# Editing a minibinder against the intracellular domain of MgtE

The target was a magnesium transporter MgtE intracellular domain-containing protein from Bacteroidota.

Target sequence: MNSITDLQALEKMSMDDLIAHINHLIAHDFSKLVYLLYAVDVPEKKLKQLLAENPGENAGKIIAQLMLERQEQKRKSREQFRQDPADIPEEDRW

Starting binder sequence: SDNEIKELIKFAKDDRELAQEFIDIFYKLDVENPKDREILVKIALLFADHMKSRKLKYALIIFADALKNNLISSSEAKDYIKQLEEMVEELN

All structures and binding effects described here were predicted by computation, not measured.

## Trial 1: D49S, D65S and I72M

In the starting design, the first parent, binder D49 formed a salt bridge with target K48, D65 rested against target L51, and I72 touched target I26 from a loop. Modelling D49S, D65S and I72M together suggested much poorer binding.

The variant could not be placed reliably on the target, so its contacts were unknown. Serine cannot supply the charge for a salt bridge, but any of the edits could have been responsible.

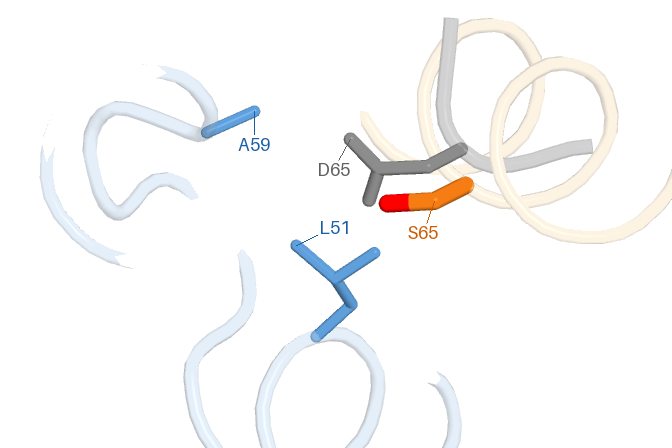
D65S near target L51 and A59, with the old side chain in gray, the new one in orange and target residues in blue. Each close-up shows one of several predicted models, with close polar atoms joined by dashes; only those that persist from model to model count as bonds in the text.

## Trial 2: L45D, K55M and I61E

Binder L45 lay against target K48, K55 against target V34 and Y38, and I61 against target E44, L47 and K48. In terms of predicted binding, L45D, K55M and I61E were a large step backward from the parent.

M55 added a contact with target Y35, but D45 only grazed target K48. E61 lost target L47 and brought its negative charge close to target E44. The binder also lost contacts with target I26, F30 and L37. Charge repulsion and poorer nonpolar packing were plausible causes, although the edits were not separated.

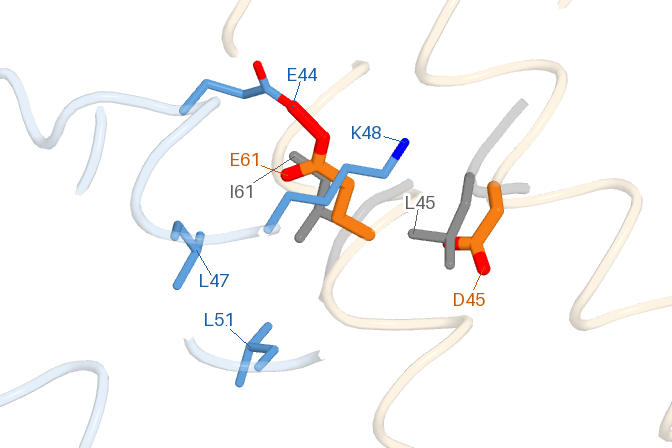
I61E and L45D with target E44, L47, K48 and L51.

## Trial 3: I62A

Binder I62, in helix 4, sat against a hydrophobic patch formed by target F30, L37, L47 and I63. Predicted affinity after I62A was sharply reduced.

No dependable bound structure emerged. Alanine's methyl group probably left the patch unfilled, and since this was the only edit, the result marked position 62 as an anchor.

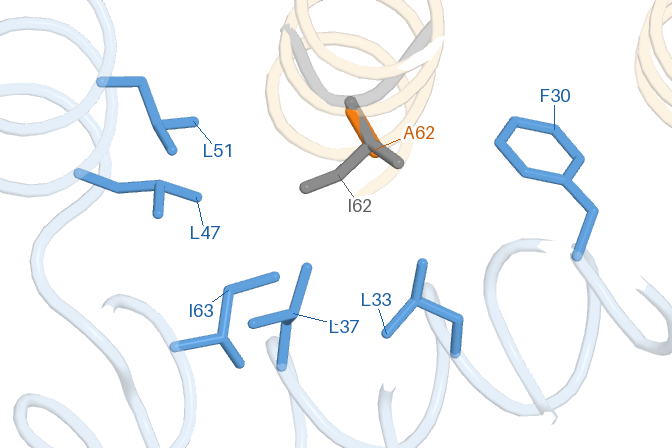
I62A with target F30, L33, L37, L47, L51 and I63.

## Trial 4: I62M

The same isoleucine, facing target F30, L37, L47 and I63, was replaced by methionine. With I62M in place, the binder was predicted to roughly match the parent, and the edit was not kept.

M62 retained target L37 and I63 while exchanging F30 and L47 for I26 and L33. Binder Y58 lost target V34, and binder I72 lost target I26. The patch apparently accepted a different shape, provided the side chain was sizeable and nonpolar.

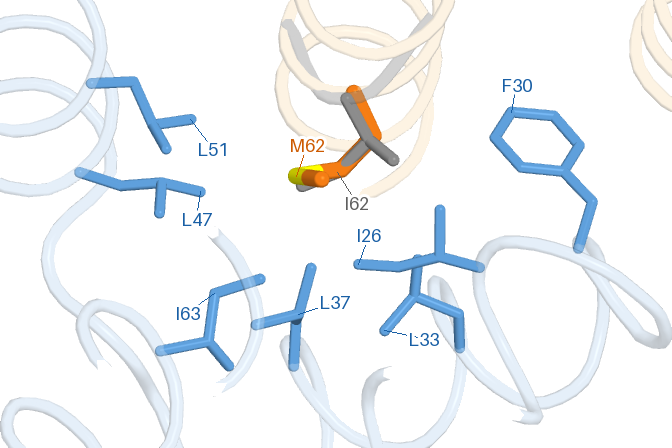
I62M with target I26, F30, L33, L37, L47, L51 and I63.

## Trial 5: R54F, L71F and M87L

Binder R54 formed salt bridges with target D41 and E44, hydrogen-bonded to the backbone of target V42 and leaned on target Y38. Binder L71 touched target I26, and M87 touched target S31 and V34. Judged against the parent, the R54F, L71F and M87L variant's modelled hold on the target was far looser.

Its position on the target was uncertain. Phenylalanine can make none of arginine's polar interactions, which made R54F a likely but unproven contributor.

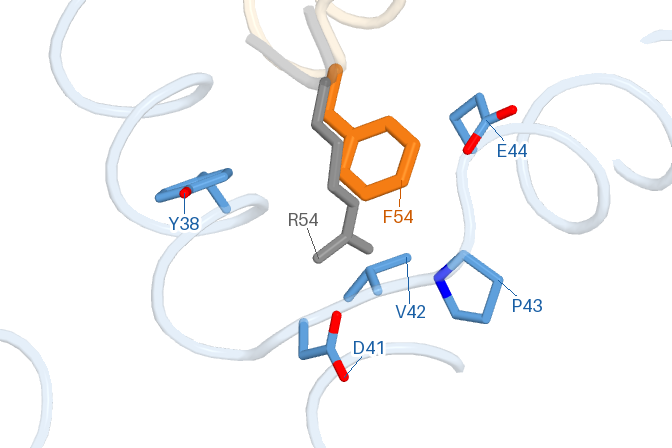
R54F with target Y38, D41, V42, P43 and E44.

## Trial 6: K57P, Y58F and Y80L

Binder K57 lay along target E44, and Y80 against target F30. Binder Y58 nestled among target V34, L37, Y38, V42, E44 and L47, hydrogen-bonding to the backbone of L37 and V42. Modelling K57P, Y58F and Y80L suggested much poorer binding.

F58 kept the ring's packing but, without a hydroxyl, lost the hydrogen bonds. P57 hardly reached target E44, while L80 still met target F30. Binder Q83 gained a hydrogen bond to the backbone of target F30, but contacts from I62 to target L37 and from L71 and I72 to target I26 disappeared. Either the missing hydroxyl or a proline straining helix 4 could have explained the loss, and Y80L could not be excluded.

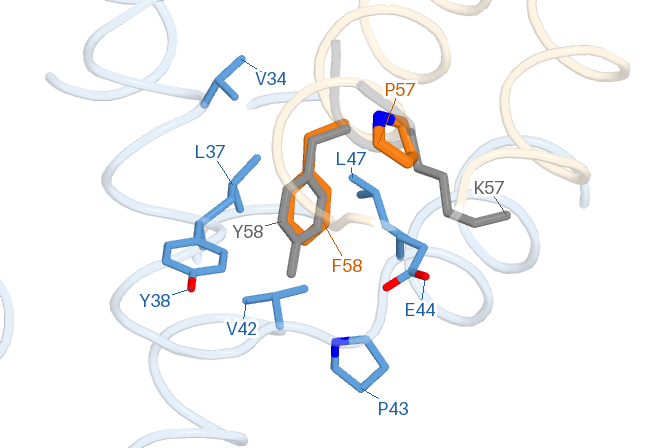
Y58F and K57P with target V34, L37, Y38, V42, P43, E44 and L47.

## Trial 7: D49E, I62K and E76L

Binder D49 paired with target K48, I62 filled the hydrophobic patch, and E76 touched target A27. In terms of expected binding, D49E, I62K and E76L fell far behind the parent.

The prediction gave no trustworthy arrangement of the two chains. Burying a lysine's charge among nonpolar residues is costly, so I62K was the likeliest cause, though it was not tested alone.

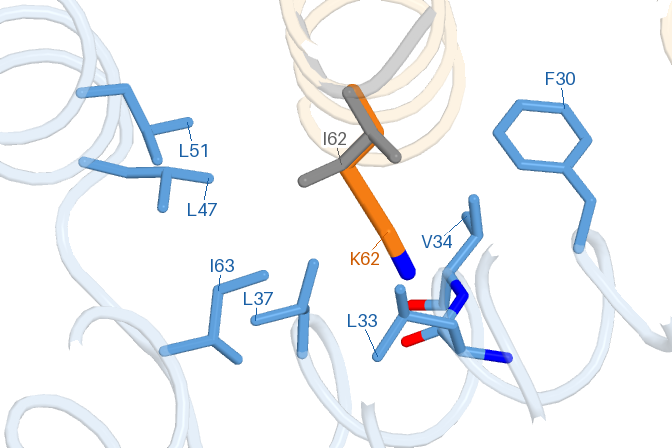
I62K, with the variant laid onto the parent's pose, beside target F30, L33, V34, L37, L47, L51 and I63.

## Trial 8: R54K

Binder R54 engaged target Y38, D41, E44 and the backbone of V42. Predicted affinity after R54K was essentially unchanged, and the parent kept its arginine.

K54 preserved the contact with target Y38 and the salt bridge to target D41, but gave up target E44 and V42. A positive charge on a long side chain seemed to be enough here.

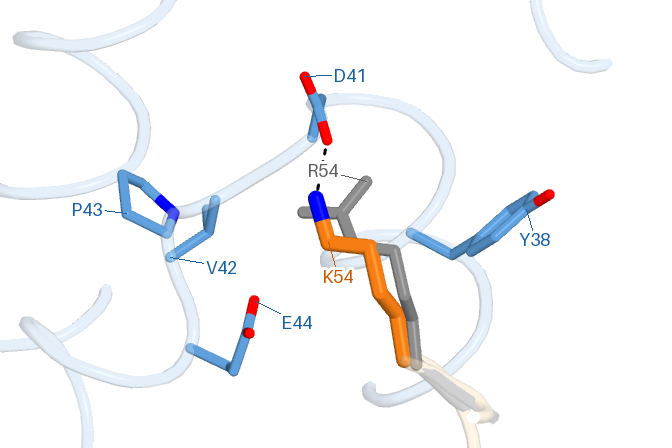
R54K with target Y38, D41, V42, P43 and E44.

## Trial 9: K55L, I62L and F63L

Binder K55 touched target V34 and Y38, I62 occupied the hydrophobic patch, and F63 had no consistent partner on the target. With K55L, I62L and F63L in place, the binder was predicted to outperform the parent, and it became the new parent.

L55 reached target Y35 as well as V34 and Y38. L62 settled against target F30, L33 and L37, and L63 just brushed target F30. Binder E90 gained a hydrogen bond to target Y35 and Q83 packed against target S31, while Y58 lost target V34 and I72 lost target I26. Leucine may have suited the nonpolar and aromatic surface at position 55 better than lysine, but no edit could be credited individually.

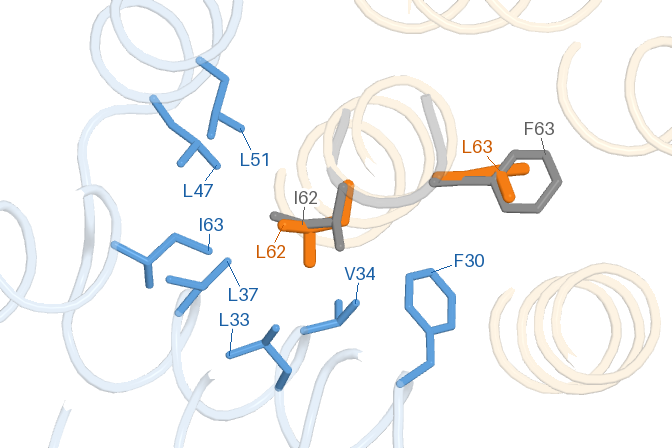
I62L and F63L with target F30, L33, V34, L37, L47, L51 and I63.

## Trial 10: L63F

L63F restored the original residue where binder L63 only skimmed target F30. Judged against the parent, the variant's predicted hold was neither firmer nor looser, so L63 stayed.

F63 made equally little contact, although binder A59 picked up target V34. The preceding gain therefore probably came from K55L, I62L or both.

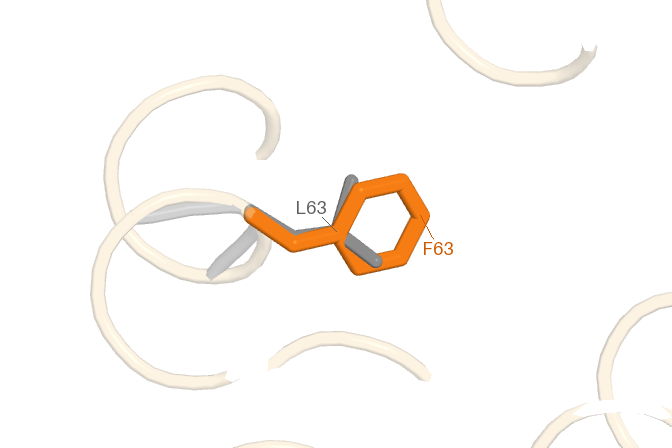
L63F, with no target residue close enough to be drawn.

## Trial 11: Y80K

In the parent, binder Y80 in helix 5 lay against target F30 and hydrogen-bonded to the backbone of target I26. Modelling Y80K suggested better binding, and the edit was carried forward.

K80 kept both interactions, as lysine can with a hydrocarbon stem and a hydrogen-bond donor at its tip. Binder A59 gained target V34, and Q83 gained a hydrogen bond to the backbone of target F30. The slimmer side chain may have let its neighbours settle better while preserving the bond to target I26.

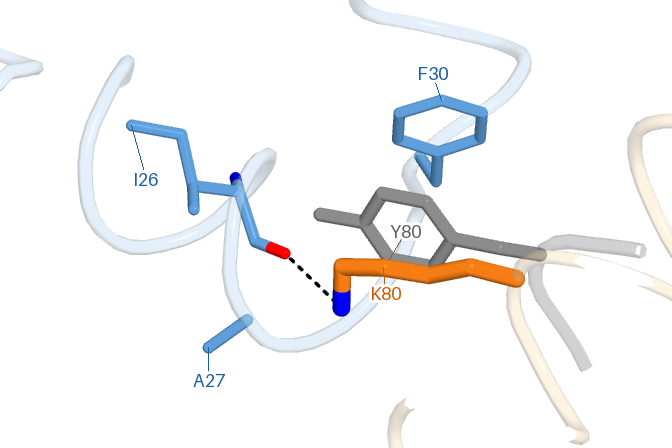
Y80K with target I26, A27 and F30.

## Trial 12: M51K

Binder M51 sat in a loop and made no lasting contact with the target. In terms of predicted binding, M51K was a step backward from the parent.

K51 also stayed clear of the target, and the only loss was the packing of binder Q83 against target S31. The contacts did not readily explain the result.

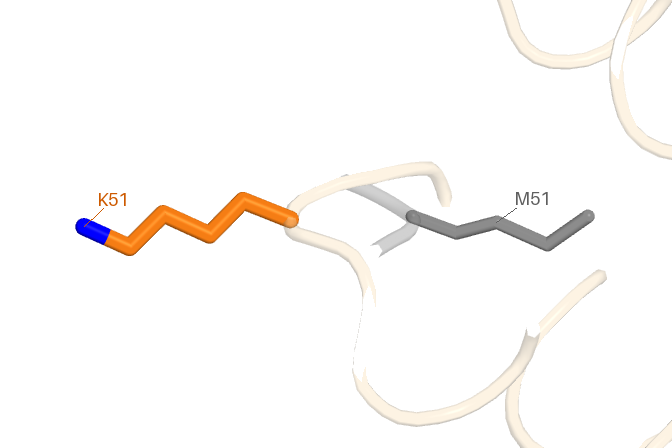
M51K, with no target residue close enough to be drawn.

## Trial 13: M51K, D65N and K78E

Binder D65 rested against target L51, whereas M51 and K78 had no regular target partners. Predicted affinity after M51K, D65N and K78E was reduced.

N65 still touched target L51, binder K51 and E78 remained off the interface, and Q83 again lost its packing against target S31. Because M51K alone had done much the same, it could have accounted for this decline.

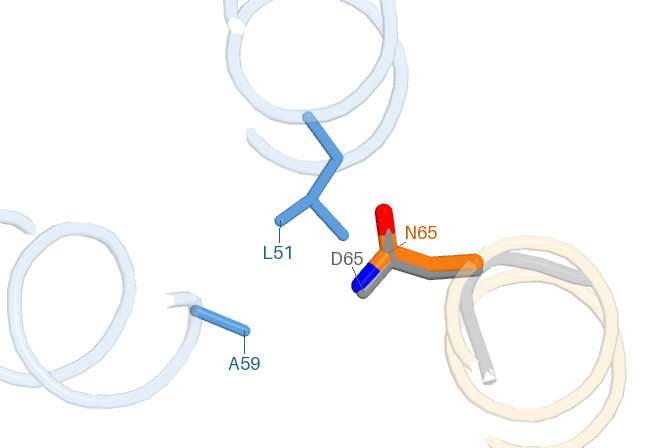
D65N with target L51 and A59.

## Trial 14: D65L

Binder D65, in helix 4, was a charged residue lying against the nonpolar target L51. With D65L in place, the binder was predicted to underperform the parent by a wide margin.

L65 touched target L51 and A59, and binder L62 gained target V34. However, binder A59 lost target F30 and V34, and K80 lost its hydrogen bond to target I26. The bulkier residue may have shifted the binder, buying a local hydrophobic contact at the expense of interactions elsewhere.

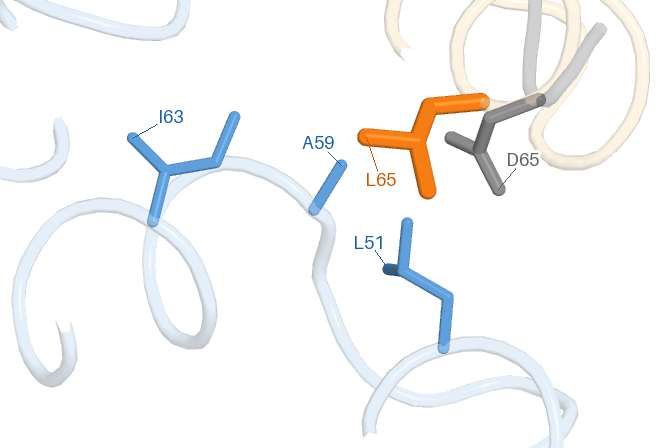
D65L with target L51, A59 and I63.

## Trial 15: R54F, D65V and K80W

Binder R54 held target Y38, D41, V42 and E44, D65 touched target L51, and K80 engaged target I26 and F30. Judged against the parent, the R54F, D65V and K80W variant's computed hold was far looser.

F54 retained only target Y38. V65 added target L50, and W80 kept lysine's interactions while adding packing against target I26. Binder K57 gained a salt bridge to target E44, but D49 came close to that same negative charge. Binder L45 moved from target K48 to L51, and Y58 lost target E44 and its hydrogen bond to target L37. Removing the charge at position 54 and making position 65 hydrophobic both echoed earlier losses, but their shares could not be separated.

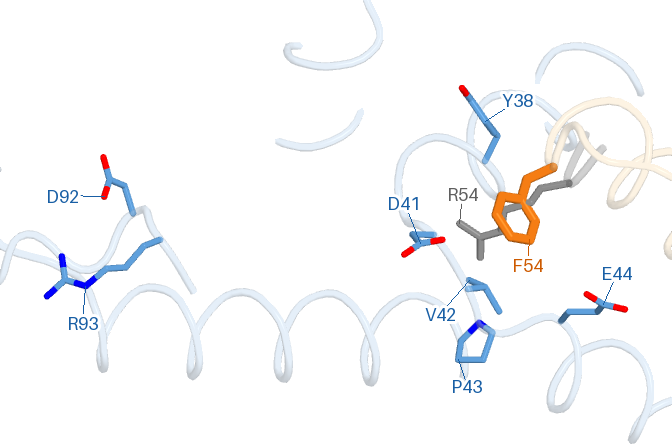
R54F with target Y38, D41, V42, P43, E44, D92 and R93.

## Trial 16: R16Q, Y27F and D65N

Binder R16 and Y27, in helix 2, had no persistent target contacts, and D65 touched target L51. Modelling R16Q, Y27F and D65N suggested about unchanged binding, so the parent was retained.

Q16 and F27 remained off the interface, and N65 kept target L51. Asparagine resembles aspartate in size and shape, so these features may have mattered more than charge at position 65.

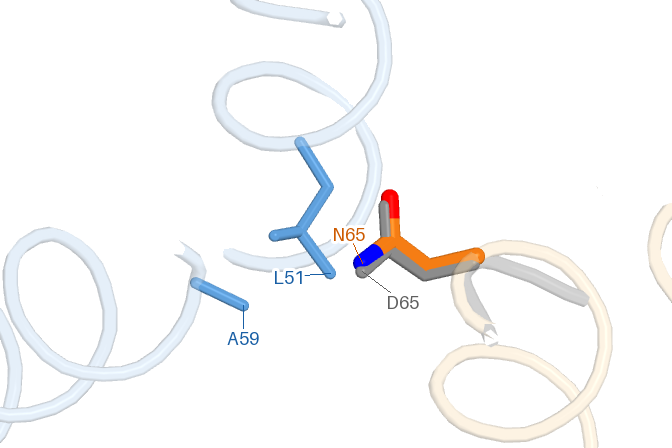
D65N with target L51 and A59.

## The final design

The best design came from trial 11 and carried K55L, I62L, F63L and Y80K. It was predicted to bind better than the starting design, and its interface was modelled with confidence.

Final binder sequence: SDNEIKELIKFAKDDRELAQEFIDIFYKLDVENPKDREILVKIALLFADHMKSRLLKYALILLADALKNNLISSSEAKDKIKQLEEMVEELN

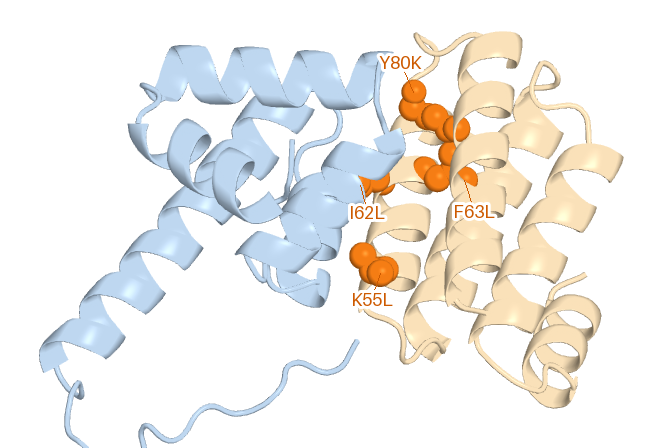
The whole final complex, with the target in pale blue, the binder in pale orange and side chains that differ from the start as orange spheres.

## What the target wants from a binder

The predictions favored an interface carried by binder helix 4. Position 62 needed a sizeable hydrophobic side chain against target F30, L33 and L37, with leucine, isoleucine and methionine all accepted. Position 54 suited arginine or lysine beside target D41 and Y38. Position 65 did best with aspartate or asparagine, despite facing target L51. Evidence from combined edits also favored leucine at 55 against target V34, Y35 and Y38, tyrosine at 58 to hydrogen-bond to the target backbone, and isoleucine at 61.

On helix 5, the predictions preferred lysine to tyrosine at position 80, beside target I26 and F30. Binder Q83, M87 and E90 extended the interface along target S31, V34 and Y35, while L45 and D49 in helix 3 engaged target K48.

The clearest predicted liabilities were alanine at 62, leucine at 65 and, less severely, lysine at binder position 51. Lysine at 62, phenylalanine at 54 or 58, proline at 57 and acidic residues at 45 or 61 were also disfavored, though each was tested only alongside other edits.